Scientist: The target is a ribosome-associated protein, with this sequence: MSIGDDMIRLGQFLKLADVVEAGSAVKEVLASGTVRVNGEVETRRGRQLRPGDEVTLPGEQLRVG

The starting nanobody, numbered sequentially along its chain, is: QVQLVESGGGLVQAGGSLRLSCTASGRLPSGYFMAWFRQAPGKERDRVSAITAGGGITWYHDSVKGRFTISRDNAKNTVYLQMNSLKPEDTAVYYCAAFRFDDDDLSEIPLYWGQGTQVTVSS

Folding the sequences together gives this model.
Amino acid sequence: MSIGDDMIRLGQFLKLADVVEAGSAVKEVLASGTVRVNGEVETRRGRQLRPGDEVTLPGEQLRVG
Amino acid sequence: QVQLVESGGGLVQAGGSLRLSCTASGRLPSGYFMAWFRQAPGKERDRVSAITAGGGITWYHDSVKGRFTISRDNAKNTVYLQMNSLKPEDTAVYYCAAFRFDDDDLSEIPLYWGQGTQVTVSS
Repeated sequence: MSIGDDMIRLGQFLKLADVVEAGSAVKEVLASGTVRVNGEVETRRGRQLRPGDEVTLPGEQLRVG
Repeated sequence: QVQLVESGGGLVQAGGSLRLSCTASGRLPSGYFMAWFRQAPGKERDRVSAITAGGGITWYHDSVKGRFTISRDNAKNTVYLQMNSLKPEDTAVYYCAAFRFDDDDLSEIPLYWGQGTQVTVSS
């Protein structure tokens, strides 16, 4: 089983979770420093996420999985 | 060449359940997602649920959370949508799709669509 088949990147996750309307908004949201992964600020849309990771934004708390 | 074949649609009373299946006829490229979409008459096709190729990550539209469950069996190349507590508003043609995100702008790129299966929920 390939690890790549069960990976999602942070930018993809935010789009899939429907918390941003367009991909260009993902860059702005991440650059603002308001997104955290497991409590730490993450600005890279390519950050790989795993089941069980927590992603937070103002007004949103999302669990991967 | 990959074909997606849906099954399990039909007529059901409000409050009832249906289980949709989507079987892929071949190997999909790495990095794909599977999704269920639905389209009611006069409306646009909307994403209902999605699942990663490995099955570990799922997503649900708010209108179906708690009622629908997406799952997959990779040994059978099959994705399922268990639909419980059905409402007349769930009446639509349901489509299975494989897609990926564009690496640059994250637009959803459909790779394959199934033919659709009708779900009709009567009151």

Every structure and effect on binding here is a computed prediction, presumably a reasonable guess, but not a measurement.

What do Thr52Asn and Leu106Asp do in the first round?

Colleague: They are predicted to boost binding greatly, and the pair becomes the running best. In CDR3, Leu106 lies against target Gly11, Lys15 and Val26, whereas Asp106 meets Gly11 and Gln12 and forms salt bridges with target Arg9 and Arg45. In CDR2, Asn52 exchanges a hydrogen bond to target Asp6 for one to the Asp5 backbone. An acid plausibly suits those arginines, though neither swap is isolated.

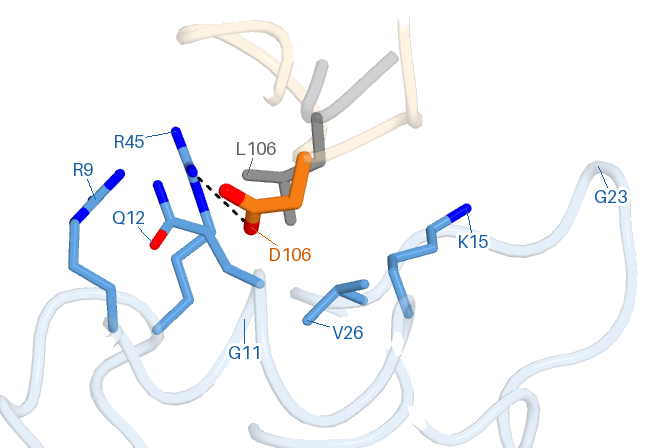
Leu106Asp is shown with the old side chain gray, the new one orange, and target residues including Arg9, Gln12 and Arg45 blue. Here and below, any dashes link polar atoms that lie close in one sampled model; the text follows the consensus of the predictions, so the two can differ.

Scientist: What about Glu108Leu on top of that?

Colleague: Predicted affinity rises, so the swap is kept. Glu108 only grazes target Lys15 and Leu16, while leucine settles against both, suggesting that this spot rewards nonpolar contact more than charge. Binder Arg47 and Thr58 also gain hydrogen bonds to the backbone of target Lys15 and Gly65, respectively.

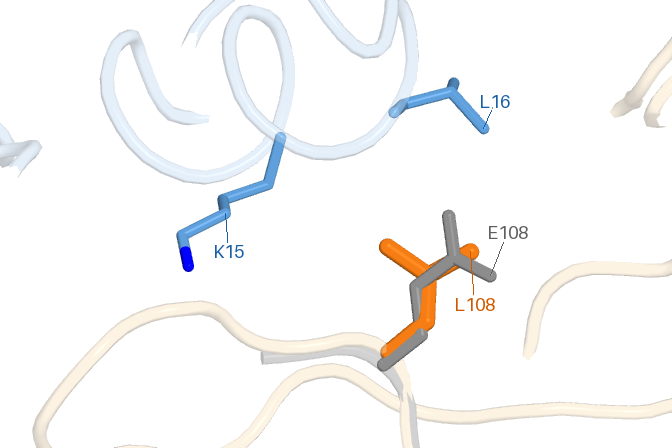
Glu108Leu is shown beside target Lys15 and Leu16.

Scientist: And Ile57Val, in CDR2?

Colleague: Predicted binding is essentially unchanged, and the running best keeps isoleucine. The shorter valine still covers target Asp6, Met7, Ile8 and Pro51, so the lost contacts with Arg50 and Val64 seem dispensable.

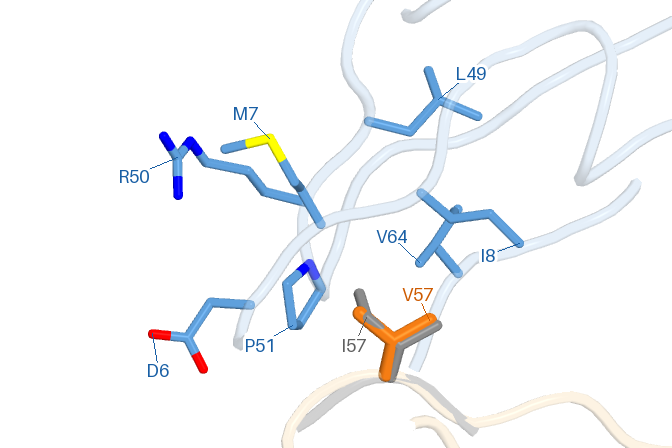
Ile57Val is shown among target residues including Ile8, Arg50, Pro51 and Val64.

Scientist: How do Gly54His, Ile57Gly, Asp106Glu and Leu108Ile fare together?

Colleague: The modelled interface deteriorates badly, and none is kept. Gly57 makes a backbone hydrogen bond with target Asp6 but gives up isoleucine's packing, and Ile108 only brushes target Leu16. His54 gains contact with target Asp6, and Glu106 retains the salt bridge to target Arg45. Lost nonpolar contact is a likely cause.

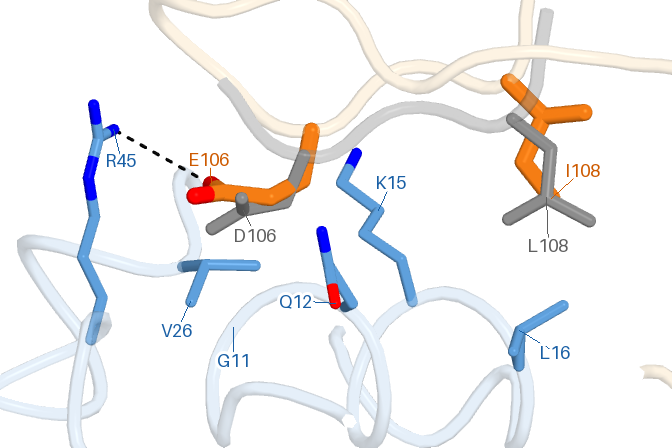
Asp106Glu and Leu108Ile are shown with target Gln12, Lys15, Leu16 and Arg45.

Scientist: What happens with Phe33Trp, Ile57Val, Asp105Thr and Ser107Asp?

Colleague: The modelled interface improves, and all four enter the running best. In CDR1, the larger Trp33 keeps target Ile8 and reaches Leu16 too. Thr105 adds a backbone hydrogen bond to target Lys15. Where Ser107 hardly meets that lysine, Asp107 forms a salt bridge with it, rests on target Ala22 and hydrogen-bonds to the Gly23 backbone. Ile57Val is neutral alone, so the gain probably comes from among the other three.

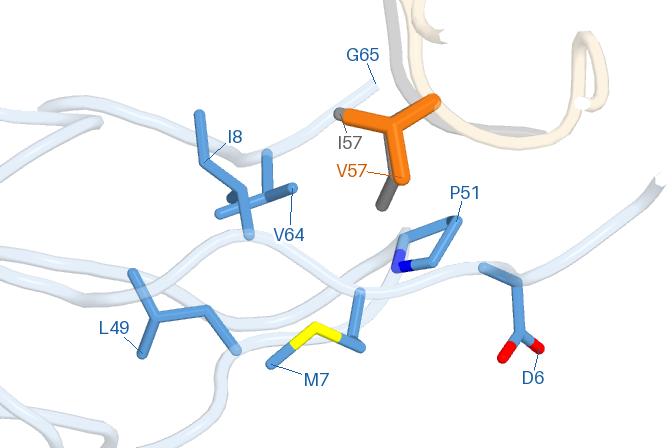
Ile57Val is shown against target Asp6, Met7, Ile8 and Pro51.

Scientist: What comes of Gly56Glu with Phe101Asp?

Colleague: Predicted affinity falls sharply, and both are dropped. The variant cannot be placed reliably on the target, so its contacts are unknown. Phe101 in CDR3 normally covers target Ile8, Gln12 and Leu16, a largely nonpolar patch where burying a charge should be costly. Glu56 might also repel target Asp5 and Asp6.

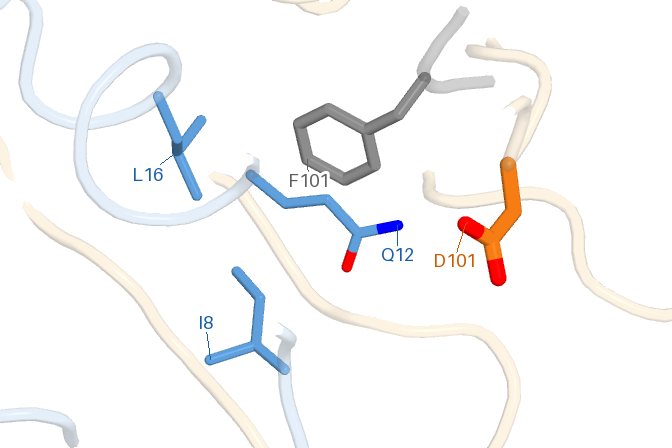
Phe101Asp is shown near target Ile8, Gln12 and Leu16, with the variant laid onto the earlier design's pose.

Scientist: And a round of Ser30Gly, Ala53Pro, Phe99Trp and Asp104Ala?

Colleague: Predicted binding is greatly reduced, so the running best stands. Binder positions 30 and 53 have no stable target contact before or after, Trp99 gains packing on target Leu16, and Ala104 keeps the backbone bond to target Arg45. Binder Thr105 loses its bond to target Lys15, and Asp107 its contact with target Ala22, but these changes hardly explain so large a drop.

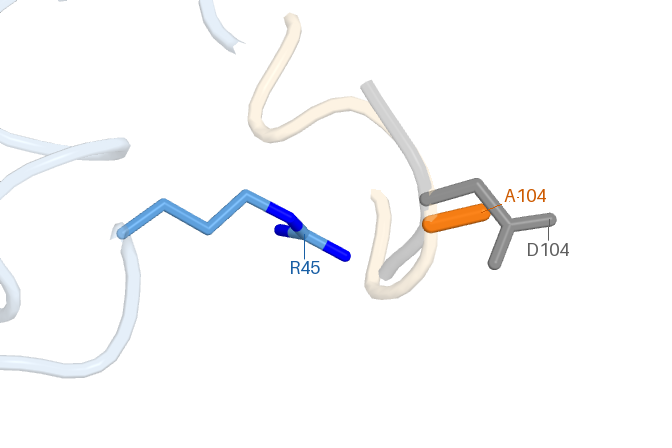
Asp104Ala is shown next to target Arg45.

Scientist: What about Gly56Phe, Trp59Glu, Asp103Ser and Asp106Tyr?

Colleague: They are predicted to diminish binding severely and are discarded. Tyr106 stays against target Arg45 but cannot form the salt bridge, and Ser103 loses the backbone bond to that arginine. Glu59 loses target Ala17 and puts a charge against Leu16. New contacts from Phe56 to target Ile3, Asp6 and Met7 apparently cannot compensate.

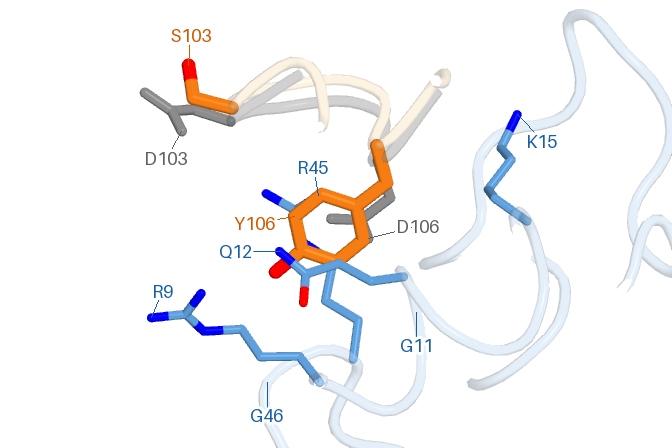
Asp106Tyr and Asp103Ser are shown with target residues including Arg9, Gln12 and Arg45.

Scientist: How does Phe101Gln with Asp107Ser turn out?

Colleague: Predicted affinity falls a long way, and neither stays. Gln101 hydrogen-bonds to the backbone of target Gln12 but abandons Ile8 and Leu16. Ser107 gives up the salt bridge to target Lys15, and binder Thr105 loses its bond there too. Both the nonpolar and the polar losses could contribute.

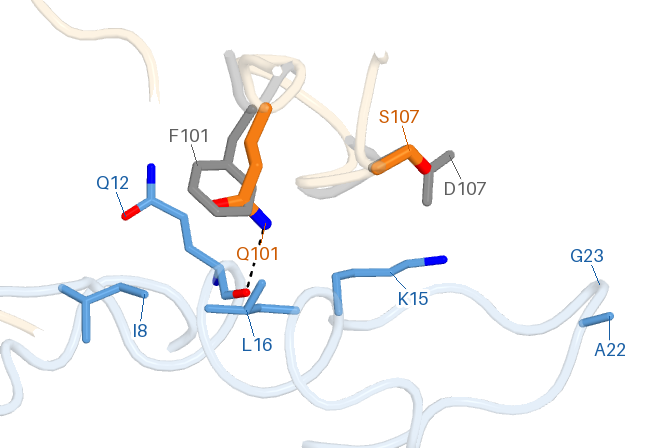
Phe101Gln and Asp107Ser are shown with target Ile8, Gln12, Lys15 and Leu16.

Scientist: And Asn52Ala with Leu108Gln?

Colleague: The modelled interface deteriorates markedly, leaving the running best as it is. Ala52 lacks the amide that bonds to the backbone of target Asp5, although binder Ala53 picks up a backbone bond there. Gln108 keeps target Leu16 but loses Lys15. That fits a preference for leucine at 108, without separating the two swaps.

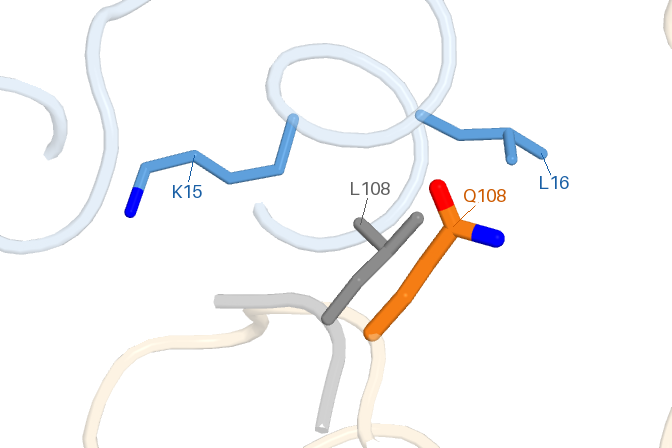
Leu108Gln is shown beside target Lys15 and Leu16.

Scientist: What if Phe101Leu accompanies Asp107Ser?

Colleague: Predicted binding is strongly reduced, so the pair is set aside. Leu101 holds target Ile8 and Gln12 but misses Leu16, and Ser107 again forfeits the salt bridge to target Lys15. Being nonpolar may not suffice at 101, though the serine confounds that reading.

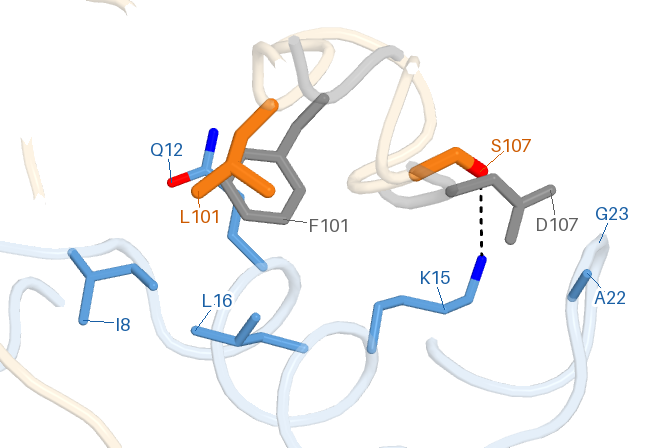
Phe101Leu and Asp107Ser are shown with target Ile8, Gln12, Lys15 and Leu16.

Scientist: What do Gly56Phe and Asp107Val do?

Colleague: They are predicted to diminish binding and are not kept. Phe56 leans on target Asp6 and Met7, where glycine makes little contact. Val107, however, cannot reproduce aspartate's bonds to target Lys15 and Gly23, and binder Thr105 loses its bond to the lysine. This again suggests that an acid suits 107.

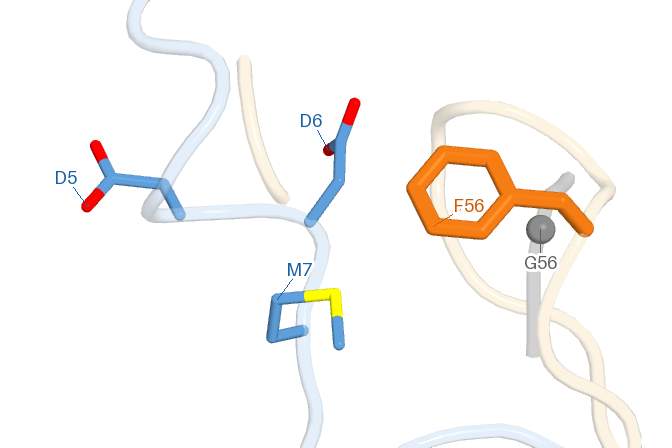
Gly56Phe is shown near target Asp5, Asp6 and Met7.

Scientist: How about Ser30Gln, Val57Arg, Thr58Arg and Asp106Leu?

Colleague: Predicted affinity falls steeply, and the running best holds. Gln30 makes no lasting contact. Arg57 bonds to the backbone of target Leu49 but leaves Asp6 and Pro51, Arg58 loses the backbone pairing with target Gly65, and Leu106 removes the salt bridge to target Arg45. Any of these losses could matter.

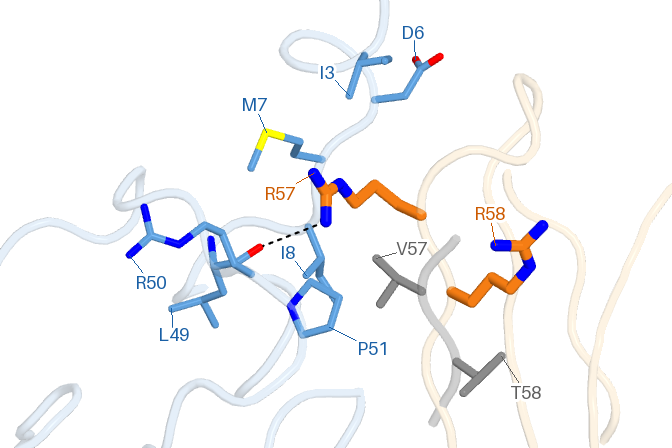
Val57Arg and Thr58Arg are shown with target residues including Met7, Ile8, Leu49 and Pro51.

Scientist: And Phe101Tyr alone?

Colleague: Predicted binding is greatly reduced, so phenylalanine stays. Tyrosine adds just a hydroxyl, yet it loses target Ile8 and Leu16 and retains only Gln12. The patch probably cannot accommodate that polar tip, which would displace the ring. Here the loss belongs to a single swap.

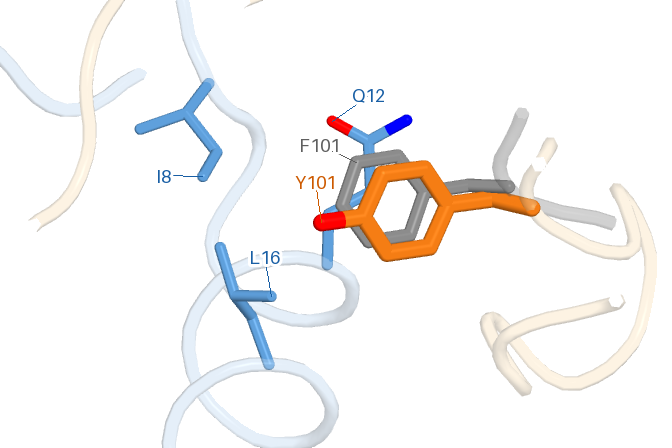
Phe101Tyr is shown against target Ile8, Gln12 and Leu16.

Scientist: What follows from Asn52Thr, Val57Ile, Asp106Leu and Leu108Glu?

Colleague: Predicted affinity falls heavily, and none carries forward. No dependable binding arrangement emerges, so contacts cannot be compared. All four restore starting residues, and presumably the remaining binder swaps, at 33, 105 and 107, cannot make up for undoing the first two rounds.

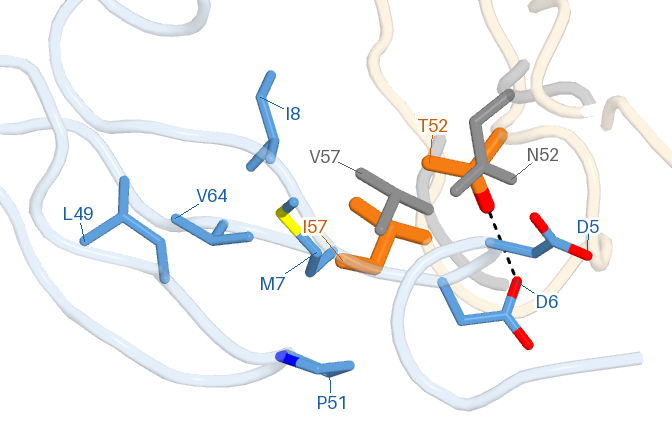
Val57Ile and Asn52Thr are shown with target residues including Asp5, Asp6, Ile8 and Pro51.

Scientist: What does Asp104Glu do by itself?

Colleague: Predicted binding is about the same, and the running best retains aspartate. Both residues hold target Arg45 through their own backbone, which probably explains why side-chain length matters little.

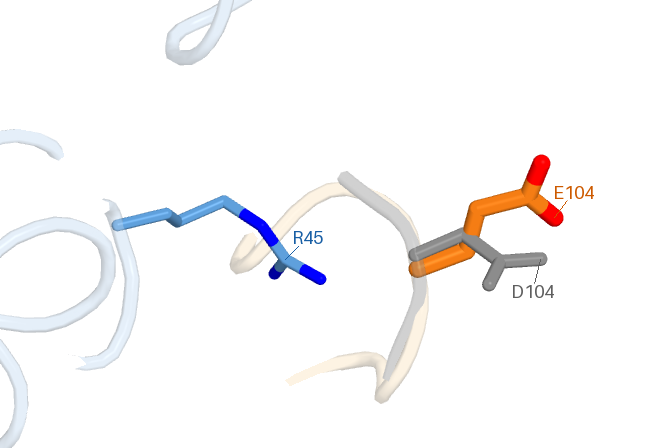
Asp104Glu is shown next to target Arg45.

Scientist: And Ser30Glu, Trp59Met, Phe101Ile and Asp104Glu together?

Colleague: The modelled interface deteriorates severely, so all are dropped. Glu30 has no steady partner, and Glu104 keeps its backbone bond. Met59 preserves contact with target Leu16 and Ala17 and adds Phe13. Ile101 loses target Ile8 and Leu16, as tyrosine does, making it the likeliest cause, though this round does not isolate it.

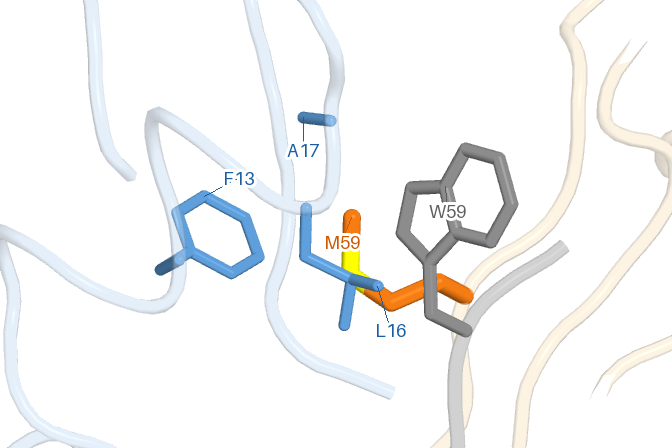
Trp59Met is shown with target Phe13, Leu16 and Ala17.

Scientist: What about Gly56Ala?

Colleague: Predicted binding is effectively unchanged, and glycine stays. The added methyl turns a glancing contact with target Asp6 into a closer one, with no evident benefit.

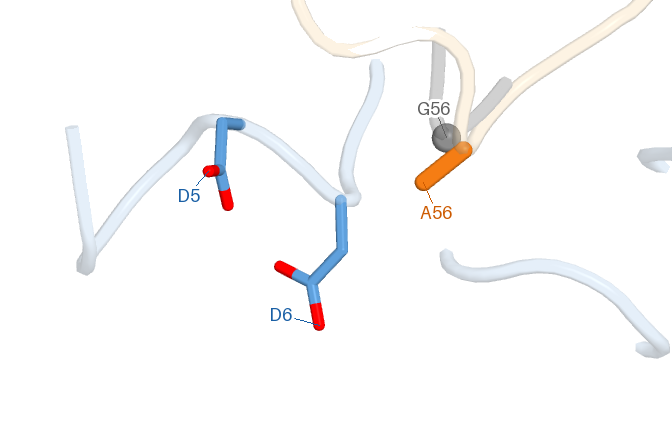
Gly56Ala is shown near target Asp5 and Asp6.

Scientist: Which design is best overall?

Colleague: The one from the fifth round, carrying Phe33Trp, Thr52Asn, Ile57Val, Asp105Thr, Leu106Asp, Ser107Asp and Glu108Leu. Its predicted binding is greatly improved over the start, and its interface is modelled with confidence. Its sequence is: QVQLVESGGGLVQAGGSLRLSCTASGRLPSGYWMAWFRQAPGKERDRVSAINAGGGVTWYHDSVKGRFTISRDNAKNTVYLQMNSLKPEDTAVYYCAAFRFDDDTDDLIPLYWGQGTQVTVSS

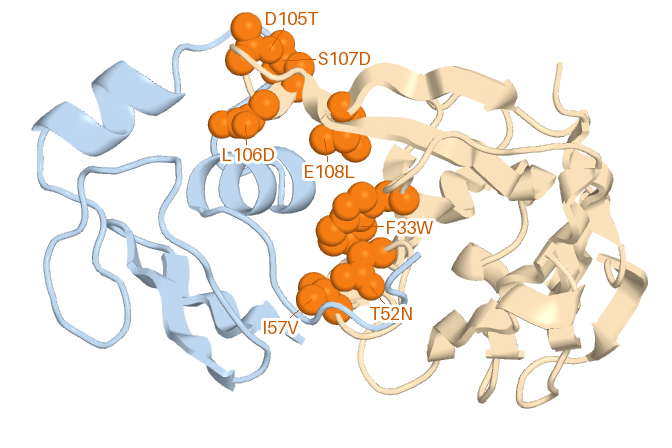
The whole final complex is shown with the target pale blue, the binder pale orange, and side chains that differ from the start as orange spheres.

Scientist: So what does this target want from a binder?

Colleague: The predictions favor nonpolar cover over target Ile8 and Leu16. On the binder, that means phenylalanine at 101 and leucine at 108, both supported by single swaps, along with valine or isoleucine at 57 and, less certainly, tryptophans at 33 and 59.

Beside that patch, they favor aspartates at binder 106 and 107, paired with target Arg45 and Lys15, although this evidence comes from combined swaps. Hydrogen bonds complete the interface: binder Arg47 and Asn52 reach the target's backbone, while binder 58, 103, 104 and 105 bond through their own. Alanine at 56 and glutamate at 104 are tolerated but add nothing evident.

The predictions argue against replacing binder Phe101, even with tyrosine, and against removing either aspartate's charge, putting polar side chains at 59 or 108, or using glycine or arginine at 57.